Q: The target is a DUF2218 domain-containing protein from Actinomycetes, possibly a single domain of it: MPHHLLTAHADVATDAPARYAKQLLAHLGRKLEFTTHGATSTARIGDATAEVTIGDGVLTLRATSADEQGLATVEDVLGRHLESFGQRAGLVVTWVRTPTVDAEEPA

The starting binder is an antibody Fv: VH: QVQLVQSGAEVKKPGASVKVSCKAFGYTFTGHSMHWVRQAPGQGLEWVGWIYLLIDWTNYAQKFQGRVTMTRDTSISTAYMELSRLRSDDTAVYYCAREDHRYRKLDIWGQGTMVTVSS VL: DIQMTQSPSSVSASVGDRVTIACRASESVDDYLNWYQQRPGKAPQLLIYAASNLHSGVPSRFSGSGSGTDFTLTINSLQPEDFATYYCQQSRHSPLTFGGGTKLEIK

Structure prediction before any mutation:
């Protein structure tokens, strides 16, 4: 039975990506365990995965899940909180859902 | 069938507390958020707050901050709202409502719990 | 807080009529605008989400339109069971806020 992972990302333009990342991770980190490797911090939310990546002039959010409900939950947790922190600056989180290619079943 | 079933009506005196329960059936409880909305007799709908059911994160309307506590017990798929220091203008029907996170819509509502606060 | 202004506050109409209810937000809510129907003595029920999408099981005589600040609910052929109060609600920003309601009375 093939397993398809649903993915989504949002590239949030900002002149302070590290500051918003720090704020987001500090807030969410009270309930979630983030592991940081380089510019990317990752946590599990249930069986889904949330990623926050600090880029040049951009904060990239990524969600990965086996099902629609998990994907929507990660999108909401990351996106709604970041928009709240950046409301005065007018931060906009726009999710782009990436169609997965079919993976062949393991033999 | 997907539904939310709330605890029964409560009559309270001013200064008391009330705890309303909301039990979920027919879906994965922790995959959604739970909102609480109240309606005073003859009035419109007023948002009280919400809780993420998977991660115990809450957000309350400012007027209830310090008086309301929202919790859940995931082992029995039940959300709770406790309101303290009750006063007569807290008399209302209290609804729980499930939020679908993709569209931020309240797609399933409980039947409501009447809380009457009178001397 | 985002104020939601509904008009009219009440309307009286005949079976078969076309009824239009307006909802205005004090600032943009994008398409995070929902419509609910509440029959007397009952809990609200979702009719329309994301401004224009019919919820499952809602008759096609209901439609929603608008974006940003100005939204409309239309009932194209009023039926006796449509006697109810209708609420708009924004979910763009916390706190969630509702319109004051429109009571629809069937003549």
């Amino acid at each position: 039975m093939p397993h398809h992972l649903l993915t989504a990302h949002a590239d949030v333009a900002t002149d302070a990506p590290a500051r918003y990342a720090k704020q987001l991770l500090a807030h969410l980190g009270r309930k979630l365990e983030f592991t940081t490797h380089g510019a990317t911090s990752t946590a599990r939310i249930g069986d889904a995965t949330a990623e926050v990546t600090i880029g040049d002039g951009v904060l990239t959010l990524r969600a990965t899940s086996a099902d629609e409900q998990g994907l929507a939950t990660v999108e909401d947790v990351l996106g709604r909180h970041l928009e709240s922190f950046g409301q005065r600056a007018g931060l906009v989180v726009t999710w782009v859902r990436t169609p997965t290619v079919d993976a062949e079943e393991p033999a | 069938q997907v539904q939310l079933v709330q605890s029964g009506a409560e009559v309270k005196k001013p200064g008391a507390s009330v705890k309303v329960s909301c039990k979920a059936f027919g879906y994965t409880f922790t995959g959604h958020s739970m909102h609480w909305v109240r309606q005073a007799p003859g009035q419109g709908l007023e948002w009280v707050g919400w809780i993420y059911l998977l991660i115990d994160w809450t957000n309350y309307a400012q007027k209830f901050q310090g008086r309301v506590t929202m919790t859940r017990d995931t082992s029995i798929s039940t959300a709770y709202m406790e309101l303290s220091r009750l006063r007569s203008d807290d008399t209302a029907v209290y609804y729980c409502a499930r939020e679908d996170h993709r569209y931020r819509k309240l797609d399933i509502w409980g039947q409501g719990t009447m809380v009457t606060v009178s001397s | 807080d985002i104020q939601m202004t509904q008009s009219p506050s009440s309307v009286s109409a005949s079976v078969g009529d076309r009824v239009t209810i307006a909802c205005r937000a004090s600032e943009s809510v994008d398409d995070y605008l929902n419509w609910y129907q509440q029959r007397p003595g009952k809990a609200p029920q979702l009719l329309i989400y994301a401004a224009s999408n019919l919820h499952s099981g809602v008759p096609s005589r209901f439609s929603g339109s608008g974006s940003g600040t100005d939204f409309t609910l239309t009932i194209n052929s009023l039926q006796p069971e449509d006697f109810a109060t209708y609420y708009c609600q924004q979910s763009r920003h916390s706190p969630l806020t509702f319109g004051g309601g429109t009571k629809l009375e069937i003549k």

Where do they meet?

A: On a mostly helical patch. The heavy chain reaches from target His27 and Lys31 to the helix bearing Glu68, Asp76 and Arg80, and the light chain lies by target Glu83 and Gln87. All structures and binding outcomes here are computed predictions, not measurements. Antibody residues are marked heavy or light and numbered sequentially along each chain.

Q: Is light Asp30Arg something I'd regret ordering?

A: No, predicted binding improves greatly. In CDR-L1, the aspartate has no lasting contact. Arginine forms a salt bridge with target Glu83, rests against Val92, and hydrogen-bonds to Thr94 and the Val93 backbone. Removing a negative charge near that glutamate may matter as much as the new contacts. This becomes the running best.

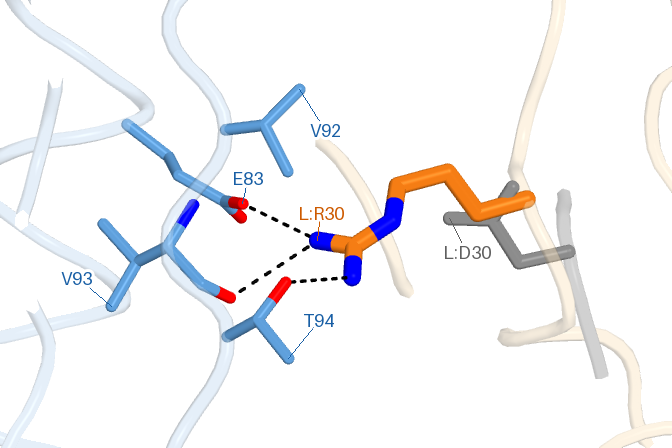
Light Asp30Arg, with the old side chain gray, the new one orange, and target Glu83, Val92, Val93 and Thr94 blue. Throughout, dashed lines are the polar contacts of just the one model drawn; the text goes by what most predictions agree on, which may be fewer bonds.

Q: Relative to the running best, is heavy Tyr52Asn tighter or looser?

A: Looser, by prediction. This CDR-H2 tyrosine hydrogen-bonds to target Asp76 and lies against Asp76, Val77 and His81. Asparagine only grazes the first two and is probably too short to fill the space, although heavy Ile55 gains contact with target Val77.

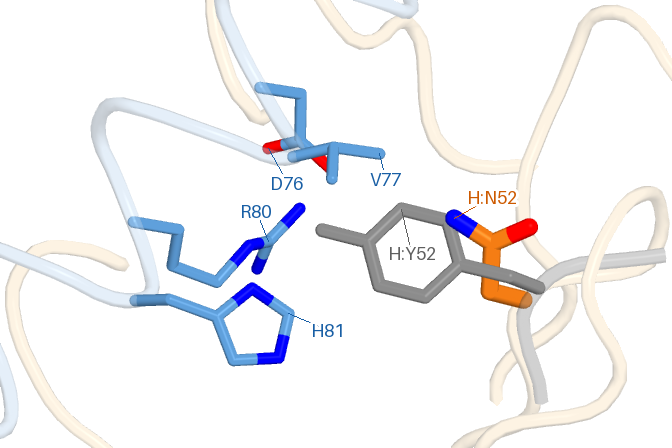
Heavy Tyr52Asn with target Asp76, Val77, Arg80 and His81.

Q: Is heavy Gly31Ser + heavy Leu106Phe predicted to be the better binder?

A: Yes, predicted better. In CDR-H1, glycine skims target Gln69 and Thr73, whereas serine settles against Gln69. Heavy Tyr52 also gains a hydrogen bond to the target Thr73 backbone. Heavy position 106, in CDR-H3, makes no persistent contact with either side chain, but an indirect effect is possible, so neither replacement gets sole credit. Both are carried forward.

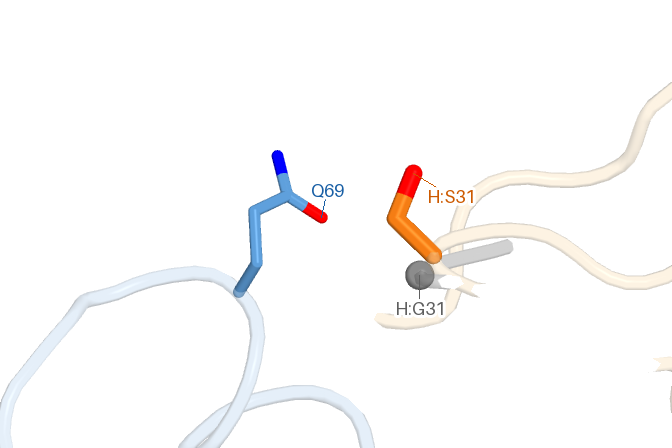
Heavy Gly31Ser with target Gln69.

Q: Would I regret ordering heavy Trp57Leu?

A: No, modelled binding improves. The CDR-H2 tryptophan lies against target Leu28, Val77 and His81, while leucine leans on Lys31. Heavy Tyr52 now meets target His81, though it loses its bond to Thr73, and heavy Asp56 packs against target Lys31. The smaller side chain may let its neighbours sit better. It joins the running best.

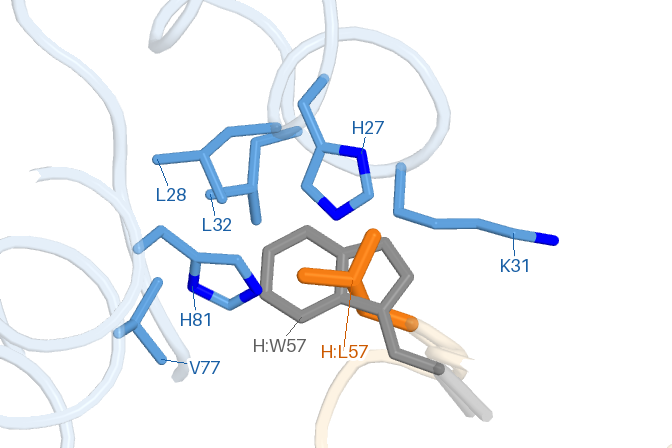
Heavy Trp57Leu with target Leu28, Lys31, Val77 and His81.

Q: Does heavy Leu57Gln bind more tightly or more loosely?

A: More loosely, in the prediction. Glutamine trades the packing against target Lys31 for hydrogen bonds to His27 and His81. Meanwhile heavy Asn59 loses its bond to target His27, and heavy Arg102 its salt bridge to target Glu68. The amide may simply compete for partners a neighbour already serves. Leucine stays.

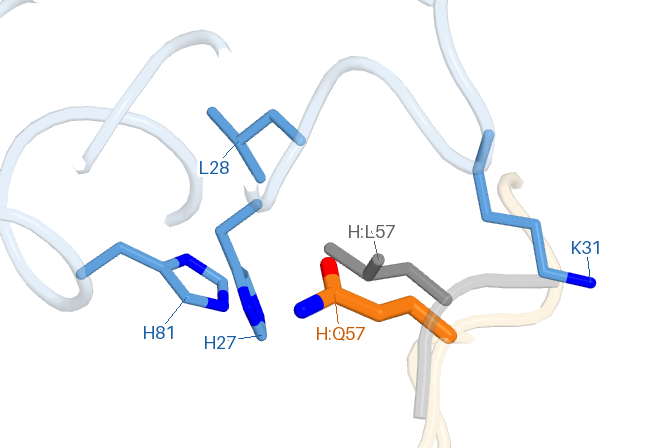
Heavy Leu57Gln with target His27, Lys31 and His81.

Q: Is the heavy His101Asn variant expected to bind better?

A: No, predicted worse. The CDR-H3 histidine covers target Ala72, Thr73 and Asp76 and hydrogen-bonds to Thr73. Asparagine engages only target Asp76, by packing and a hydrogen bond, which apparently cannot replace the ring's broader fit along the helix.

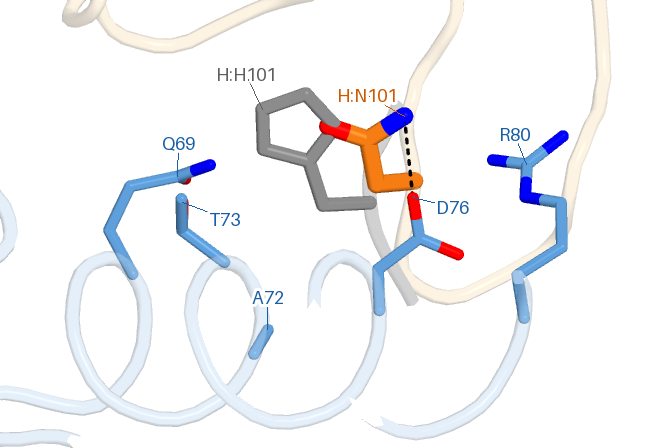
Heavy His101Asn with target Ala72, Thr73 and Asp76.

Q: Binding-wise, would I regret heavy Glu99Phe?

A: Probably; predicted binding gets much worse. This CDR-H3 glutamate forms a salt bridge with target Arg80, despite sitting near the similarly charged Asp76. Phenylalanine hardly engages either, and heavy Ser31 and heavy Asn59 lose hydrogen bonds too. The likely cost is exchanging a charge partner for a bulky nonpolar ring in a polar spot.

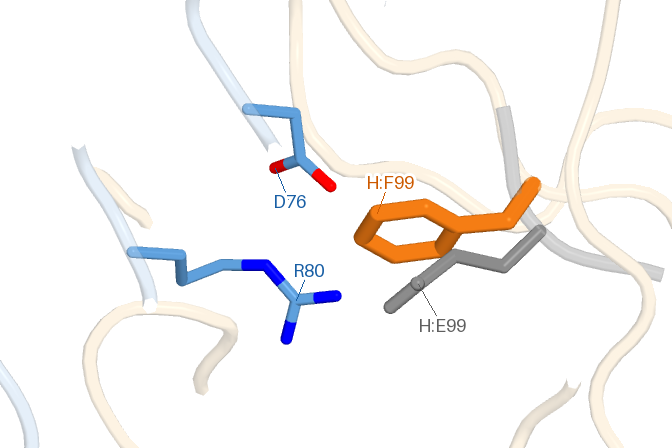
Heavy Glu99Phe with target Asp76 and Arg80.

Q: Is light Arg30Trp tighter or looser than the running best?

A: Neither; predicted affinity is about the same. The salt bridge with target Glu83 gives way to packing against Val92. That bridge therefore seems replaceable, which fits the idea that losing the original aspartate accounts for much of the earlier gain. Arginine stays.

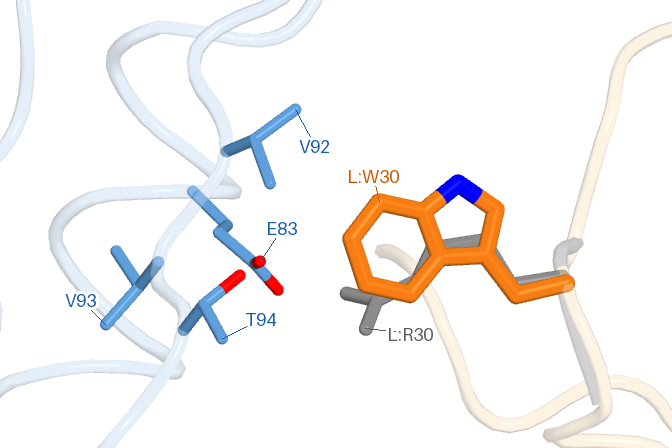
Light Arg30Trp with target Glu83 and Val92.

Q: Is heavy Arg102Asn + heavy Arg104Tyr predicted to bind better?

A: No, predicted far worse. In CDR-H3, heavy Arg102 forms salt bridges with target Glu68 and Glu75, while heavy Arg104 pairs with target Asp76 and lies along Arg80. The variant cannot be placed reliably on the target, so its contacts are unknown. Removing both positive charges opposite an acidic stretch is a plausible cause, but their shares cannot be separated.

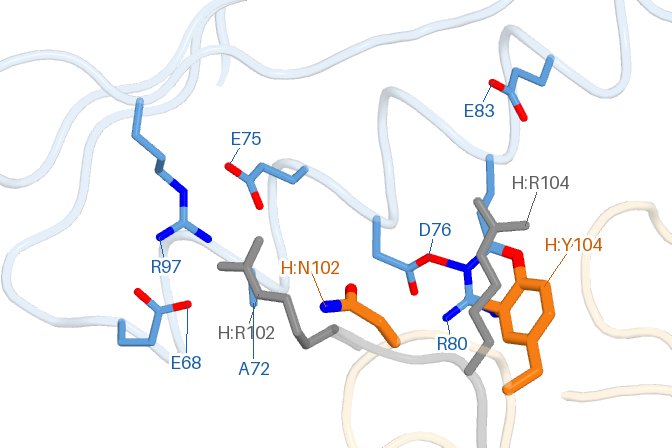
Heavy Arg102Asn + heavy Arg104Tyr with target Glu68, Glu75, Asp76 and Arg80.

Q: Is heavy Leu57Tyr + heavy Arg102Leu an order I'd regret?

A: Probably; computed binding weakens. Tyrosine keeps contact with target Lys31 and adds Leu28 and His81, but heavy Asn59 loses its bond to target His27. The new leucine cannot make arginine's salt bridges to target Glu68 and Glu75 and only brushes that area. Lost charge pairing, renewed bulk in CDR-H2, or both could be responsible.

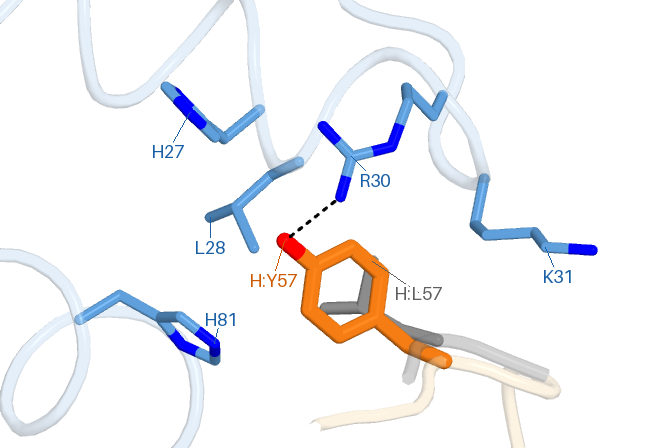
Heavy Leu57Tyr with target His27, Leu28, Lys31 and His81.

Q: Does heavy Asp56Gly tighten or loosen binding?

A: Neither; modelled affinity roughly matches the running best. The CDR-H2 aspartate packs against target Lys31 and forms a salt bridge with it, while glycine scarcely reaches it. The pairing seems to add little, as is common when water competes for charged groups. The replacement is not kept.

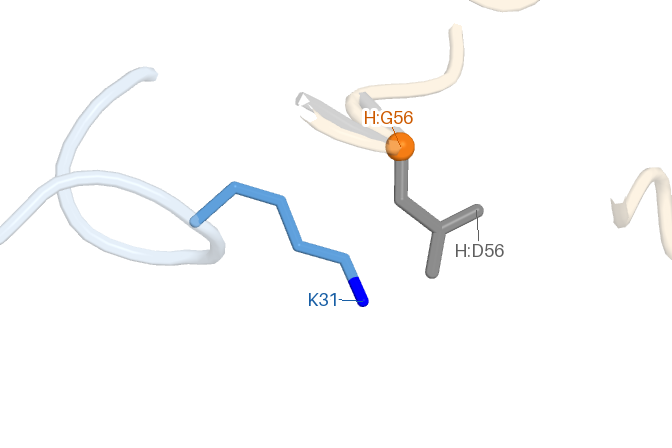
Heavy Asp56Gly with target Lys31.

Q: Does heavy Ile55Tyr come out as the better binder?

A: No, predicted worse. This CDR-H2 isoleucine rests on target Leu32. Tyrosine keeps that contact and extends to target Ile45 and Val77, while heavy Asp56 stops packing against target Lys31. The contacts don't readily explain the decline, since that aspartate appears dispensable.

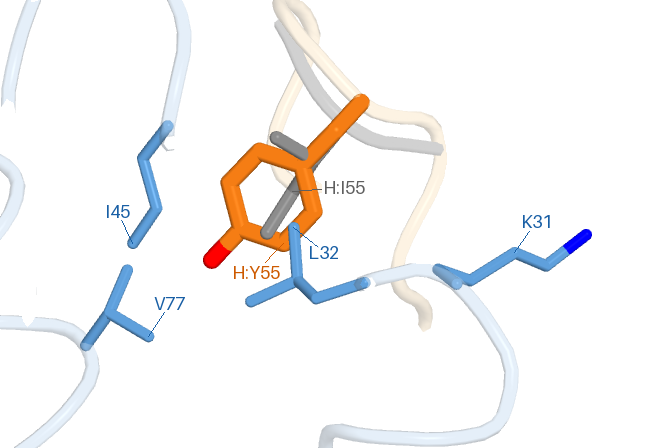
Heavy Ile55Tyr with target Lys31, Leu32, Ile45 and Val77.

Q: Would I be sorry to order heavy Tyr52Phe?

A: Probably; binding is predicted to worsen. Without the hydroxyl, the hydrogen bond to target Asp76 disappears. The ring stays on target Val77 but leaves Asp76 and His81 for Ile45 and Thr73, and heavy His101 switches its hydrogen bond from target Thr73 to Asp76. The hydroxyl may help position the ring.

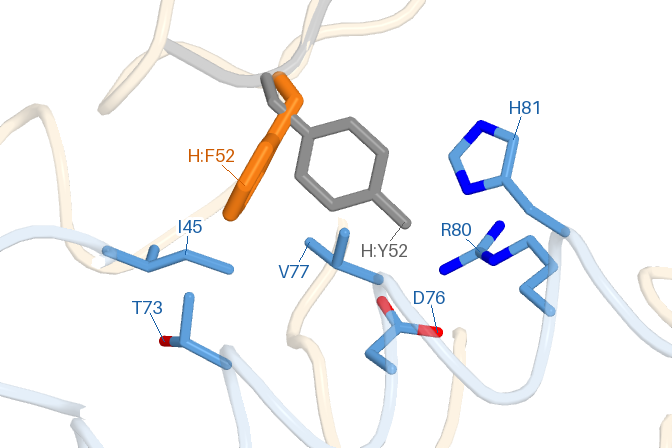
Heavy Tyr52Phe with target Ile45, Thr73, Asp76, Val77 and His81.

Q: Is the heavy Arg104Phe variant tighter or looser?

A: Neither; computed affinity is comparable. Arginine pairs with target Asp76 but also brings positive charge against Arg80. Phenylalanine packs against both, and light Ser91 and light Ser94 gain backbone hydrogen bonds to target Arg80 and Ser84, respectively. These contacts and reduced repulsion may offset the lost salt bridge. Arginine stays.

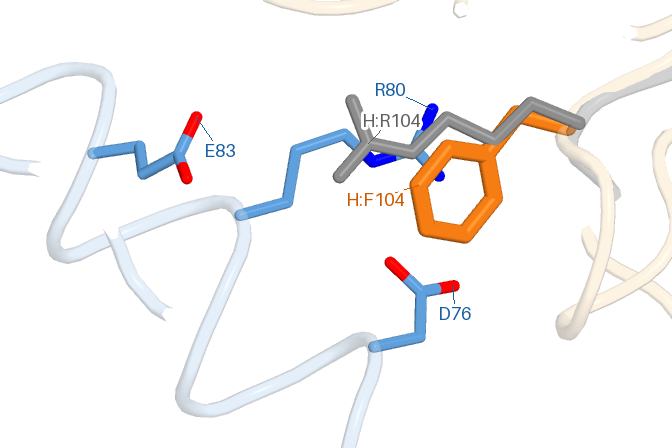
Heavy Arg104Phe with target Asp76, Arg80 and Glu83.

Q: Is heavy Tyr52Thr + light Leu96Thr predicted to be better?

A: No, predicted comparable, and neither is kept. Heavy Thr52 gives up the tyrosine's hydrogen bond and packing, retaining only a faint touch on target Val77. In CDR-L3, light Leu96 just reaches target Arg80, and its replacement has no stable contact. Light Ser94 gains a backbone hydrogen bond to target Ser84, but the contacts leave it unclear why losing the tyrosine is tolerated here.

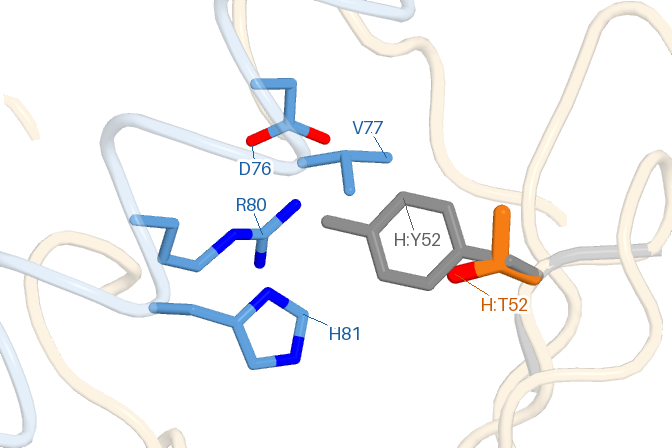
Heavy Tyr52Thr with target Asp76, Val77 and His81.

Q: Would I regret heavy Tyr52Asn + heavy Leu57Ile?

A: Probably; predicted binding declines. Asparagine again only grazes target Asp76 and Val77, while isoleucine meets target Lys31 as leucine does. Heavy Asn59 loses its hydrogen bonds to target His27 and His81. Heavy Tyr52Asn is unfavorable alone in an earlier background, so it is the likelier cause; the isoleucine's effect is unresolved.

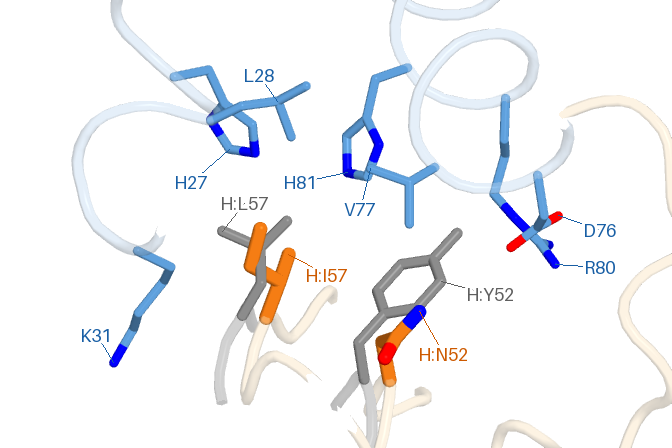
Heavy Tyr52Asn + heavy Leu57Ile with target His27, Lys31, Asp76, Val77 and His81.

Q: Against the running best, is light His93Phe tighter or looser?

A: Neither; expected affinity is about level. Either ring at this CDR-L3 position lies against target Glu83 and Gln87, suggesting that shape matters more than histidine's polarity. Added hydrogen bonds from light Arg30, light Ser91 and light Ser94 bring no evident benefit, and histidine stays.

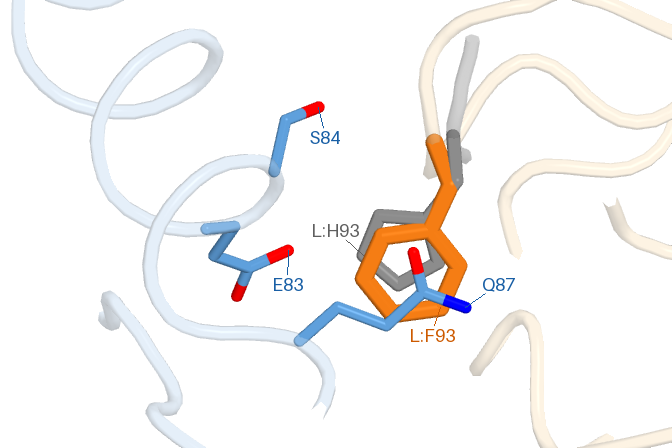
Light His93Phe with target Glu83, Ser84 and Gln87.

Q: Is heavy Tyr52His + heavy Arg102Leu predicted to be the better binder?

A: No, predicted far worse. Histidine keeps the contact with target Val77 but loses those with Asp76 and His81. Leucine forfeits the salt bridges to target Glu68 and Glu75, and heavy Asn59 loses its hydrogen bonds. Weakening CDR-H2 and CDR-H3 together may explain the large drop, though neither replacement is tested alone.

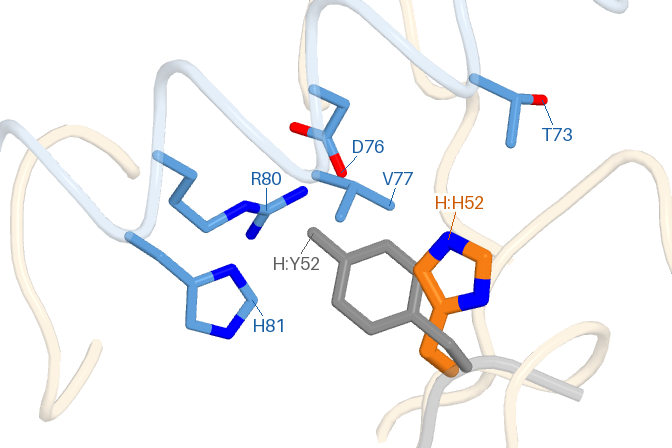
Heavy Tyr52His with target Asp76, Val77 and His81.

Q: Which design is best overall?

A: The one carrying light Asp30Arg + heavy Gly31Ser + heavy Leu106Phe + heavy Trp57Leu. It is predicted to bind far better than the start, with a confidently modelled interface.

Its sequence is: VH: QVQLVQSGAEVKKPGASVKVSCKAFGYTFTSHSMHWVRQAPGQGLEWVGWIYLLIDLTNYAQKFQGRVTMTRDTSISTAYMELSRLRSDDTAVYYCAREDHRYRKFDIWGQGTMVTVSS VL: DIQMTQSPSSVSASVGDRVTIACRASESVRDYLNWYQQRPGKAPQLLIYAASNLHSGVPSRFSGSGSGTDFTLTINSLQPEDFATYYCQQSRHSPLTFGGGTKLEIK

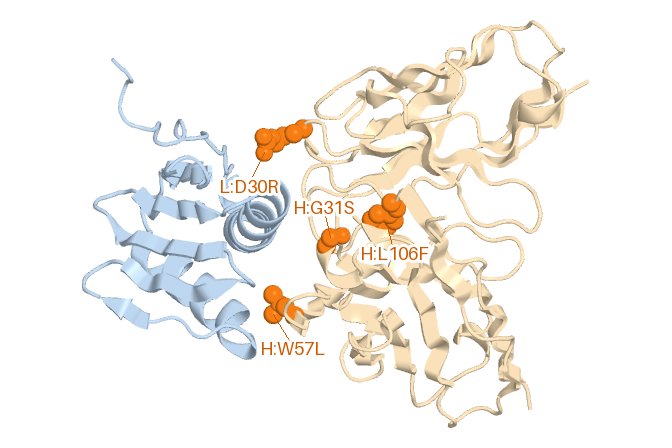
The whole final complex, with the target pale blue, the binder pale orange, and side chains that differ from the start as orange spheres.

Q: What does this target want from a binder?

A: The predictions favor matching the charges along its central contact helix: glutamate at heavy 99 for target Arg80, and probably arginine at heavy 102 for target Glu68 and Glu75, though that evidence comes only from paired replacements. At light 30, near target Glu83 and Val92, they favor arginine or tryptophan over aspartate.

They also favor rings that both pack and hydrogen-bond: histidine at heavy 101 against target Thr73, and tyrosine at heavy 52 against target Asp76, although threonine there is tolerated alongside light Leu96Thr. By target Lys31 and Leu32, they prefer moderate aliphatic side chains, isoleucine at heavy 55 and leucine at heavy 57. Serine at heavy 31 and phenylalanine at heavy 106 are supported as a pair. There is room for glycine at heavy 56 and for phenylalanine at heavy 104 or light 93.

The predictions argue against stripping the charges from heavy 99 and heavy 102, putting large aromatics at heavy 55 or heavy 57, and using the amides tried at heavy 52, heavy 57 and heavy 101. Extra contacts alone do not assure better predicted binding.